# A helical minibinder for a peptidyl-prolyl isomerase

The binder covers a patch rich in aromatic side chains on a peptidyl-prolyl cis-trans isomerase from Pseudomonadota. Strands and a helix supply most of the rings, while the surrounding loops offer aliphatic side chains, exposed backbone groups and positive charges.

Target sequence: MKTRLFAMALCFAGITHAQAAAAASSPITKLEVIDVKAGNGKVATTGSTVTVHYTGWLYDAKADKNHGTQFDSSVGKTPFSFPLGAKRVIKGWDAGVAGMKTGGKRTLIIPAEMAYGARGAGNVIPPDAPLVFDVELLDVK

Starting binder sequence: MKSEFELAYELQELMRKKVKEHFKKKGEEPPSLELVMFIVRNFLKKYYSKGTSEEIKEKFKEFLKEYLKKQ

A model of the two together, with the target as the first chain:
């Protein structure tokens, strides 16, 4: 252990930089679900049709709240409805919206493989892009 | 004239069916519904006030043909 600190007179700096670099380029490997506001209404379960508002950004490890470039938002526009757990939306949404209650808000940090993967999405989402979504659950049927 | 919301849902459904058929032939997964809606909303942002609902729908069909050529 101290040997790496020696390389550190610099190991200290190296370790710190390695941690920061890893966070910037590779560490989004699992869905992170952050409850921002607990809802108090009906629970979103697999098989429900849910209605949400969302805003989506490319993930940026250095940005506030990891908000890189915003690529989409429904806020102030038509709310978006989908059948939950039916694989009709990206995997990160099926997993991350499940269990929300109406009125609730979540931030989802989604690895590329649970979003648009290596293919991306046309000119909108680049390959291998992790994403950040803010999601508000408006209704459950 | 249909509202922008009503037209967005109609165009989303039209696009969903076409992309599903197109990607099925390629043996690939079609774009997810939220991406389809994003594309529809951007189209309507540009064209909603620029004709009748039928004219806008026909222009969307032409746009969709060009979109699918790139897929």
């Amino acid at each position: 252990m101290k040997t790496r600190l020696f390389a550190m007179a610099l190991c200290f700096a190296g370790i710190t930089h390695a941690q920061a670099a890893a966070a910037a380029s590779s560490p989004i490997t699992k869905l992170e679900v952050i409850d921002v506001k607990a809802g108090n209404g009906k629970v979103a379960t697999t098989g429900s049709t849910v209605t949400v508002h969302y805003t989506g950004w490319l993930y940026d490890a250095k940005a506030d709240k990891n908000h890189g470039t915003q690529f989409d938002s429904s806020v102030g526009k038509t709310p978006f409805s989908f059948p939950l757990g039916a694989k009709r939306v990206i995997k990160g949404w099926d997993a991350g919206v499940a269990g929300m209650k109406t009125g609730g808000k979540r931030t989802l940090i989604i690895p590329a493989e649970m979003a648009y993967g290596a293919r991306g999405a046309g000119n909108v989402i680049p390959p291998d892009a992790p994403l950040v979504f803010d999601v508000e659950l408006l209704d459950v049927k | 004239m249909k509202s922008e919301f009503e037209l967005a849902y109609e165009l989303q459904e039209l696009m969903r069916k076409k992309v599903k058929e197109h990607f099925k032939k390629k043996g690939e997964e079609p774009p997810s519904l939220e991406l389809v809606m994003f594309i529809v909303r951007n189209f309507l942002k540009k064209y909603y006030s620029k004709g009748t609902s039928e004219e806008i729908k026909e222009k969307f069909k032409e746009f969709l043909k060009e979109y699918l050529k790139k897929q």

All structures and outcomes here are computed, not measured, with each effect judged by comparing scores for predicted interfaces. Each trial mutates the reference, meaning the best design so far, and is compared with it.

## Helix 2 and its surroundings

Trial 1, Arg41Asp, is predicted to destabilize the complex greatly. On binder helix 2, Arg41 forms a salt bridge with target Asp72, hydrogen-bonds to Tyr54 and lies against Ser74 and Lys77. The variant cannot be placed reliably, probably because aspartate gives up these interactions and brings a negative charge toward Asp72.

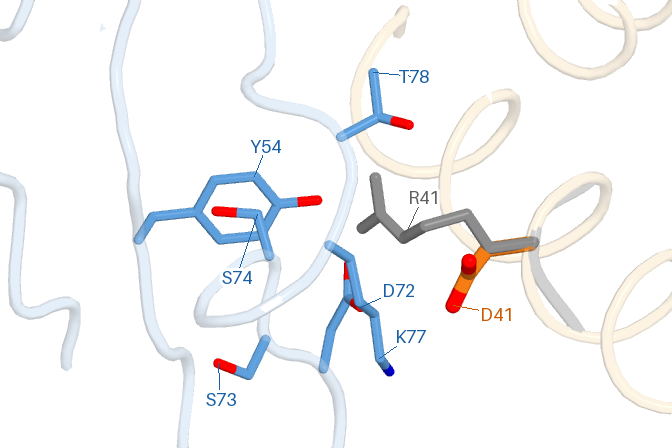
Arg41Asp is overlaid on the reference pose, with the old side chain in gray, the new in orange and target residues, including Tyr54 and Asp72, in blue. Throughout, dashed lines are the polar contacts of just the one model drawn; the description keeps to bonds found in a majority of the models.

In trial 2, Glu34Met, predicted binding is weaker. Glu34, also on helix 2, rests among target Phe80, Ile90 and Trp93 and hydrogen-bonds to Tyr116. Methionine leaves the binding mode uncertain, suggesting that this site needs a polar group despite its hydrophobic lining.

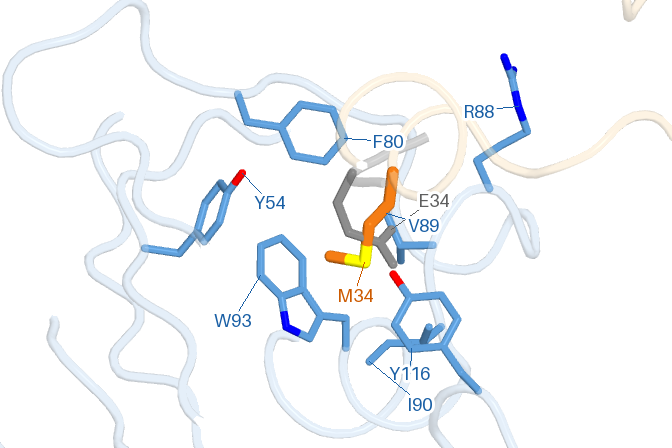
Glu34Met is shown with target Phe80, Ile90, Trp93 and Tyr116.

Trial 3, Ser32Gly, is computed to be unfavorable. Ser32 touches target Val89 from the loop before helix 2. With glycine no dependable arrangement emerges, perhaps because that contact is removed and the loop becomes more flexible.

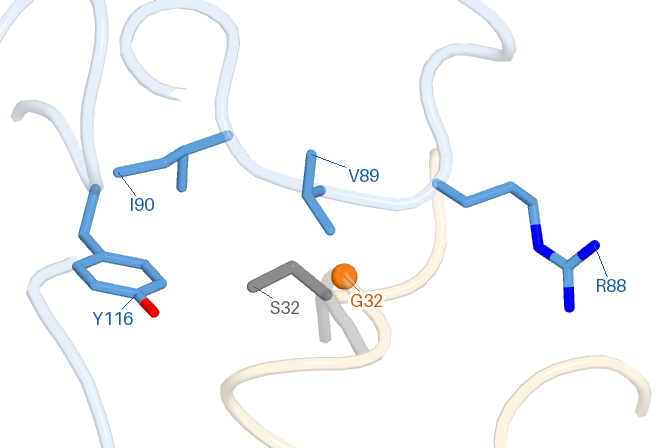
Ser32Gly is shown near target Arg88, Val89 and Ile90.

With Arg16Val in trial 4, computed binding goes down. Arg16, on binder helix 1, sits near the like charge of target Arg88, yet removing this apparent repulsion leaves the binder's placement in doubt. The contacts do not explain the loss.

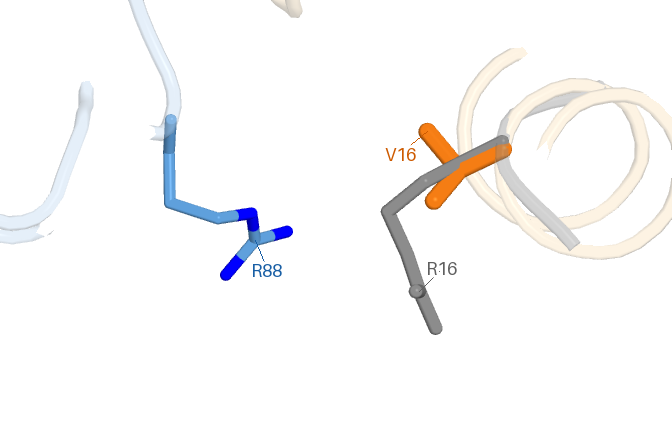
Arg16Val is overlaid on the reference pose beside target Arg88.

Trial 5, Glu34Pro/Arg41Lys, is far inferior by the score. No reliable complex is modelled. Proline cannot reproduce the glutamate's hydrogen bond to target Tyr116, and lysine keeps the charge but lacks arginine's geometry for engaging Tyr54 and Asp72. Either mutation, or both, may be responsible.

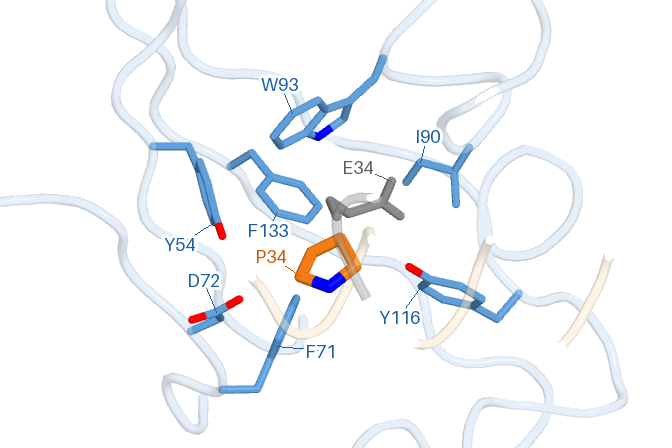
Glu34Pro is shown with target Ile90, Trp93 and Tyr116.

Glu34Asp, in trial 6, is predicted to destabilize the complex. Aspartate preserves the charge near target Ile90 and Tyr116 but yields no trustworthy pose. Negative charge alone is evidently insufficient, and the kind and placement of the polar group may matter more.

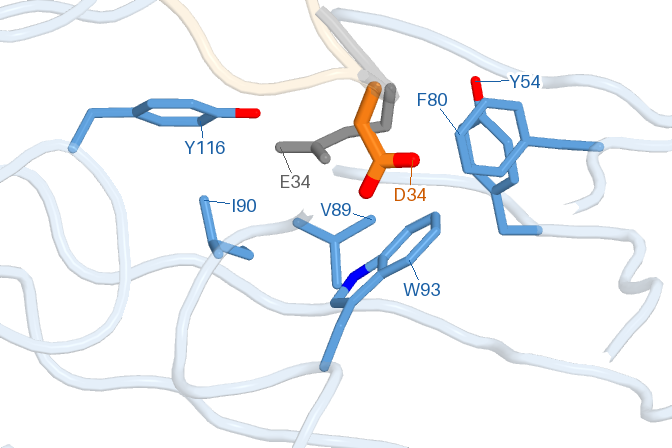
Glu34Asp is overlaid on the reference pose among target Ile90, Trp93 and Tyr116.

In trial 7, Phe38Ile, predicted binding is much stronger, and the variant replaces the starting design as the reference. This helix 2 position keeps its contacts with target Phe71 and Asp72 but leaves Val124. Binder Glu34 and Asn42 gain hydrogen bonds to the target backbone at Ile90 and Phe71, respectively, so the smaller side chain may let the helix settle better. Elsewhere, binder Tyr9 loses its hydrogen bond to target Pro79, binder Glu28 loses its salt bridge with target Arg119, and binder Arg16 moves clear of target Arg88.

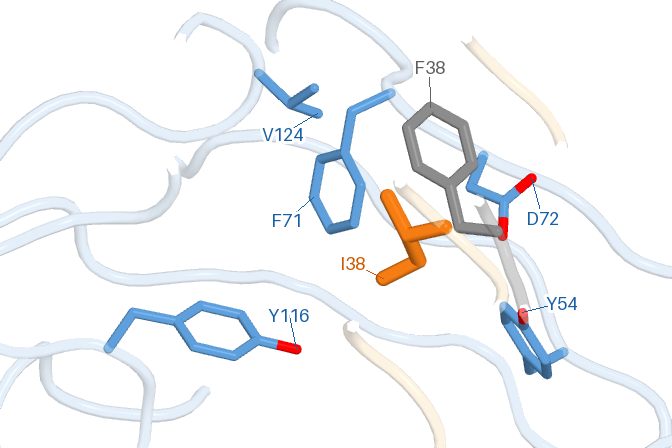
Phe38Ile is shown with target Phe71, Asp72 and Val124.

## The start of helix 2

Trial 8, Leu33Ile, is inferior by the score. Binder Leu33 lies against target Phe80 and Arg88 and shares a backbone hydrogen bond with the latter. Isoleucine retains these and adds Val89, but binder Glu34 loses its bond to target Ile90, while binder Phe5 and Arg41 lose touch with target Lys77 and Ser74, respectively. Branching next to the backbone may shift the helix.

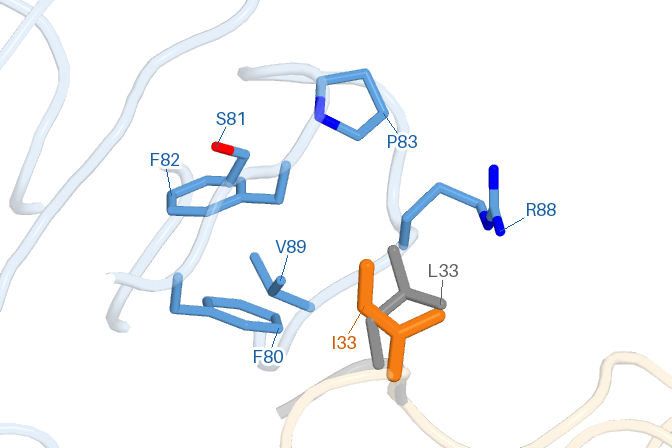
Leu33Ile is shown with target Phe80, Arg88 and Val89.

For Leu33Glu/Leu35Asn, trial 9, computed binding goes down sharply. Binder Leu35 normally covers target Tyr116 and Ala121, so both hydrophobic neighbors of Glu34 turn polar, and the pose becomes uncertain. Lost nonpolar packing is a plausible cause, though this trial cannot apportion it.

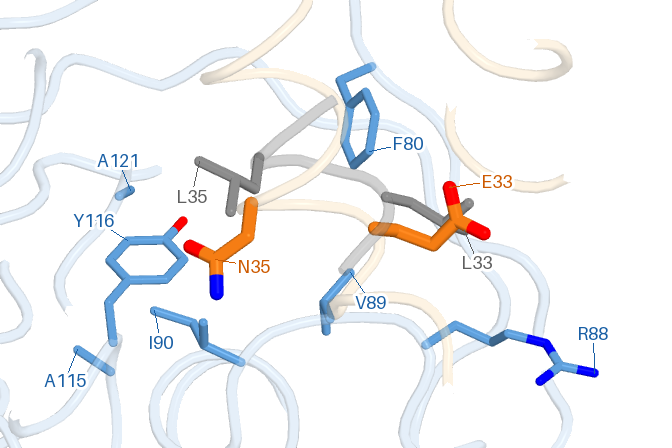
Leu33Glu/Leu35Asn is overlaid on the reference pose with target Phe80, Arg88, Tyr116 and Ala121.

## Both helices around target Thr78 and Phe80

Trial 10, Gln12Tyr, is predicted to stabilize the complex and is carried forward. The glutamine on helix 1 has no consistent partner, whereas tyrosine reaches target Phe80. The added aromatic packing probably accounts for the gain.

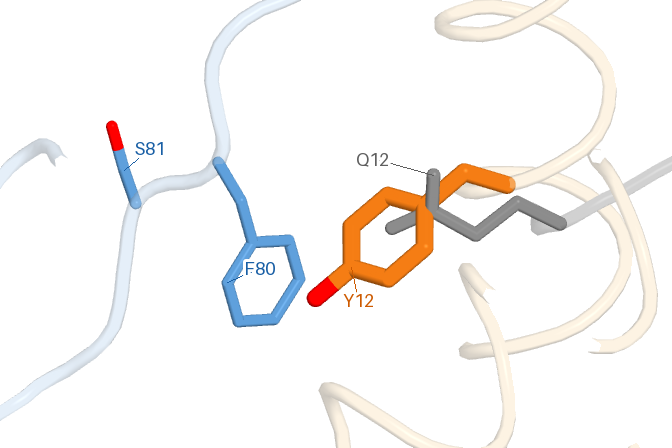
Gln12Tyr is shown with target Phe80 and Ser81.

Phe5Tyr, in trial 11, leaves predicted binding about the same and is not kept. On helix 1, Phe5 touches target Thr78. Tyrosine extends the contact to Gly76 and Lys77 and hydrogen-bonds to the Gly76 backbone, but this bond may merely replace one to water.

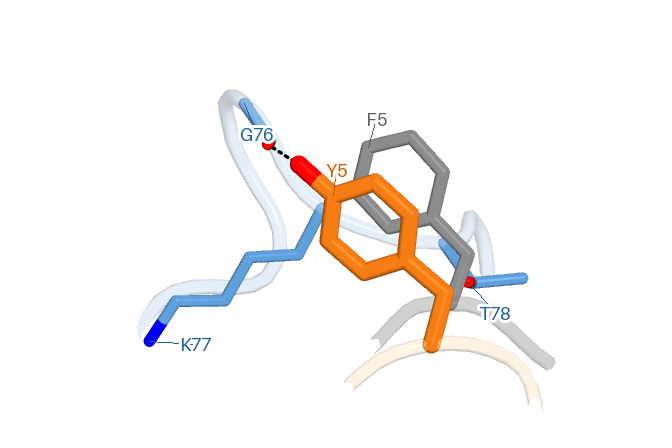
Phe5Tyr is shown with target Gly76, Lys77 and Thr78.

Trial 12, Tyr12Val/Glu34Trp, is computed to be highly unfavorable. Valine removes the ring that meets target Phe80. Tryptophan replaces a glutamate bonded to target Ile90 and Tyr116 with a side chain that may be too bulky. No convincing pose results, and the two effects cannot be separated.

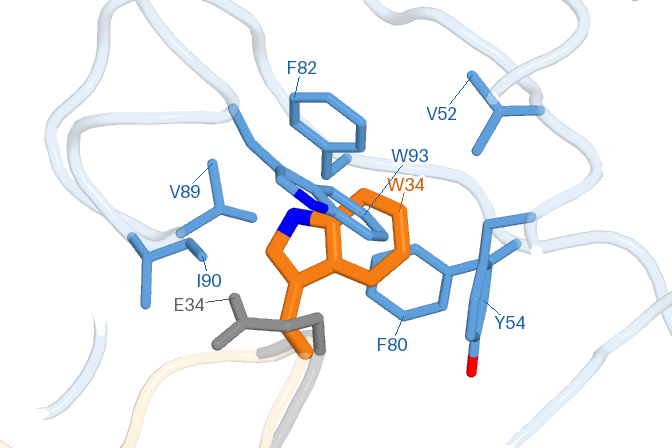
Glu34Trp is overlaid on the reference pose among target Tyr54, Phe80, Ile90 and Trp93.

In trial 13, Leu33Glu alone, predicted binding is weaker. Glutamate keeps the packing and backbone hydrogen bond with target Arg88 and even adds a salt bridge to it. That ion pair may not repay the cost of partly burying a charge. The milder loss than in trial 9 hints that Leu35Asn also does harm, although the references differ.

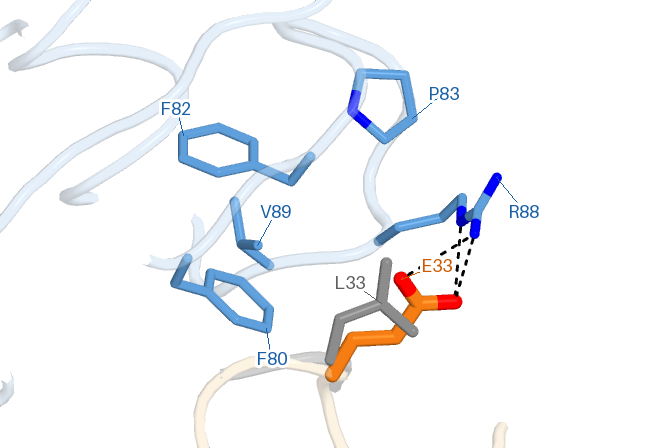
Leu33Glu is shown with target Phe80, Pro83 and Arg88.

Glu34Phe, trial 14, is predicted to destabilize the complex severely. A phenyl ring cannot make the hydrogen bonds to target Tyr116 and the Ile90 backbone, and the binder finds no well-defined position. As with methionine, a nonpolar side chain seems ill suited here, and crowding may add to the penalty.

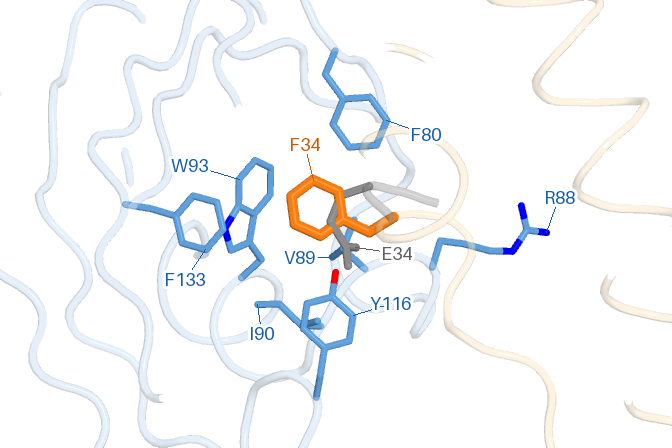
Glu34Phe is shown with target Phe80, Ile90, Trp93 and Tyr116.

## Along helix 1

With Phe5Asp/Lys20Glu in trial 15, computed binding goes up, and both mutations enter the reference. Where phenylalanine only touches target Thr78, Asp5 hydrogen-bonds to its side chain and backbone and also contacts Lys77. Binder Lys20 has no regular partner, whereas Glu20 forms a salt bridge with target Arg88. Both acids plausibly complement these basic loops, but neither is tested alone. Meanwhile, binder Asn42 gains target Val124, and binder Arg41 trades contacts with target Ser74 and Thr78 for a place against the like-charged Lys77.

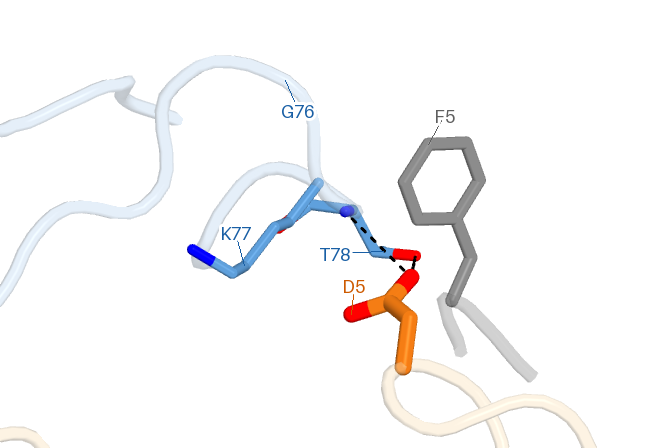
Phe5Asp is shown with target Gly76, Lys77 and Thr78.

Trial 16, Tyr12Trp, is about equal by the score, so tyrosine stays. Either ring rests on target Phe80, and the larger one finds no additional partner.

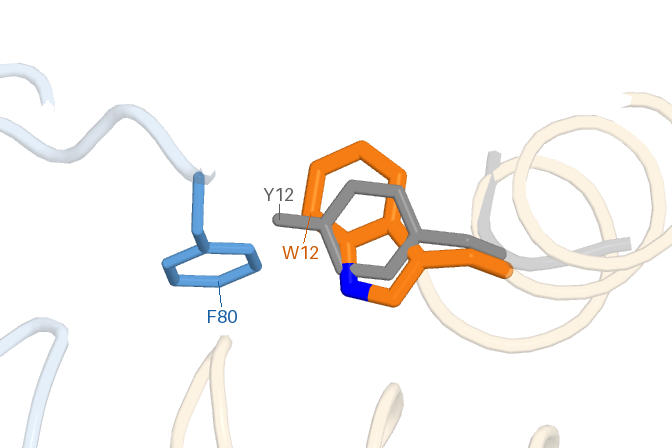
Tyr12Trp is shown beside target Phe80.

Lys18Glu, in trial 17, makes little difference to computed binding and is not retained. Neither side chain at this helix 1 position steadily touches the target, which suggests that extra negative charge does little without a partner.

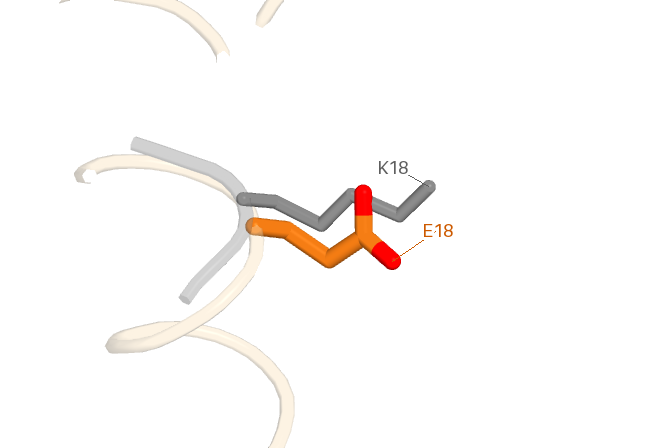
Lys18Glu is shown with no target residue close enough to draw.

## Helix 2 beside the target's Arg88 loop

In trial 18, Glu34Asn, predicted binding is essentially unchanged, and glutamate remains. Asparagine keeps contact with target Val89 and Ile90, including the Ile90 backbone hydrogen bond, but gives up Phe80, Trp93 and Tyr116. The backbone of binder Leu35 bonds to Tyr116 instead. Binder Arg41 gains a bond to the target's Ser73 backbone and stops packing against Lys77, while binder Tyr9 loses the bond to target Pro79 that the reference has regained.

Hydrogen bonding therefore seems more important than charge at position 34. The similarly sized aspartate may fare worse because its charge is harder to bury, although it is tested in an earlier reference.

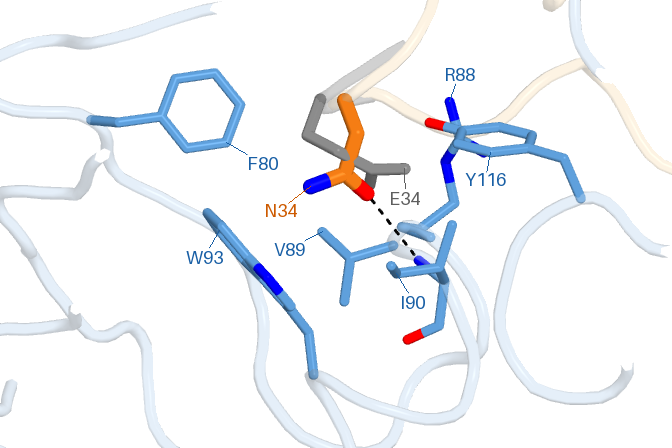
Glu34Asn is shown with target Val89, Ile90 and Tyr116.

Trial 19, Leu33Tyr, is computed to be roughly neutral and is not adopted. Tyrosine preserves leucine's interactions with target Phe80 and Arg88 and adds Pro83, but binder Glu20 loses its salbridge to Arg88. The gain and loss may cancel.

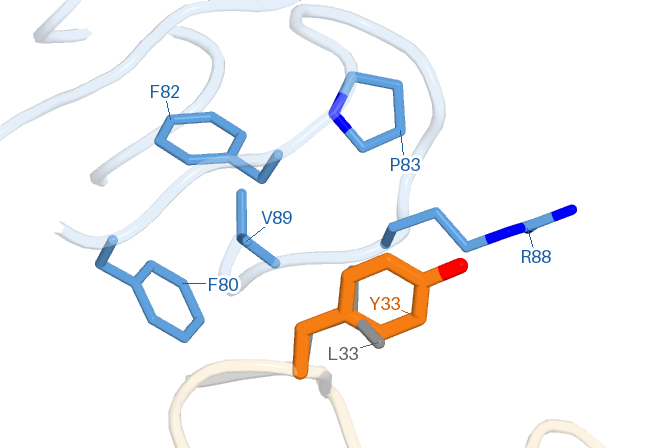
Leu33Tyr is shown with target Phe80, Pro83 and Arg88.

## What this target wants from a binder

The best design overall is that of trial 15, carrying Phe5Asp/Gln12Tyr/Lys20Glu/Phe38Ile. Its interface is modelled with confidence, and its predicted binding is far stronger than that of the start.

Final binder sequence: MKSEDELAYELYELMRKKVEEHFKKKGEEPPSLELVMIIVRNFLKKYYSKGTSEEIKEKFKEFLKEYLKKQ

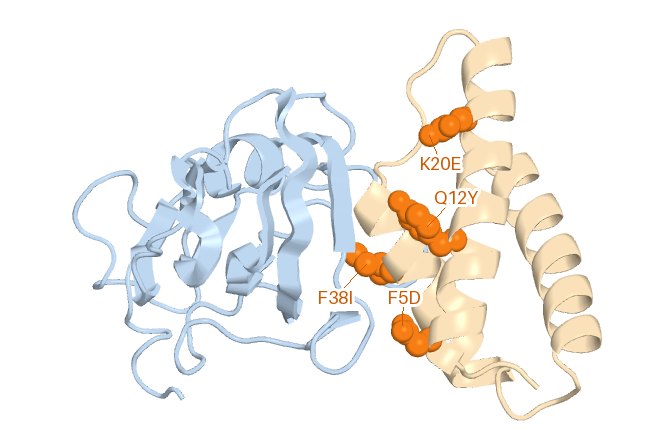
The final complex shows the target in pale blue, the binder in pale orange and the side chains that differ from the start as orange spheres.

The predictions favor an interface carried by binder helix 2. They favor isoleucine over phenylalanine at position 38, against target Phe71, and arginine at 41, facing target Tyr54 and Asp72. Position 34 suits glutamate or asparagine hydrogen-bonded to the target's Ile90 backbone, flanked by leucine or tyrosine at 33 and probably leucine at 35. On helix 1, they favor an aromatic ring at 12 over target Phe80 and, as a pair, acids at 5 and 20 near target Lys77 and Arg88.

They disfavor nonpolar side chains or aspartate at binder position 34, charge reversal at 41, isoleucine or glutamate at 33, glycine at 32 and valine at 16. An added hydrogen bond or salt bridge does not guarantee stronger predicted binding, so each mutation is best judged across the whole interface.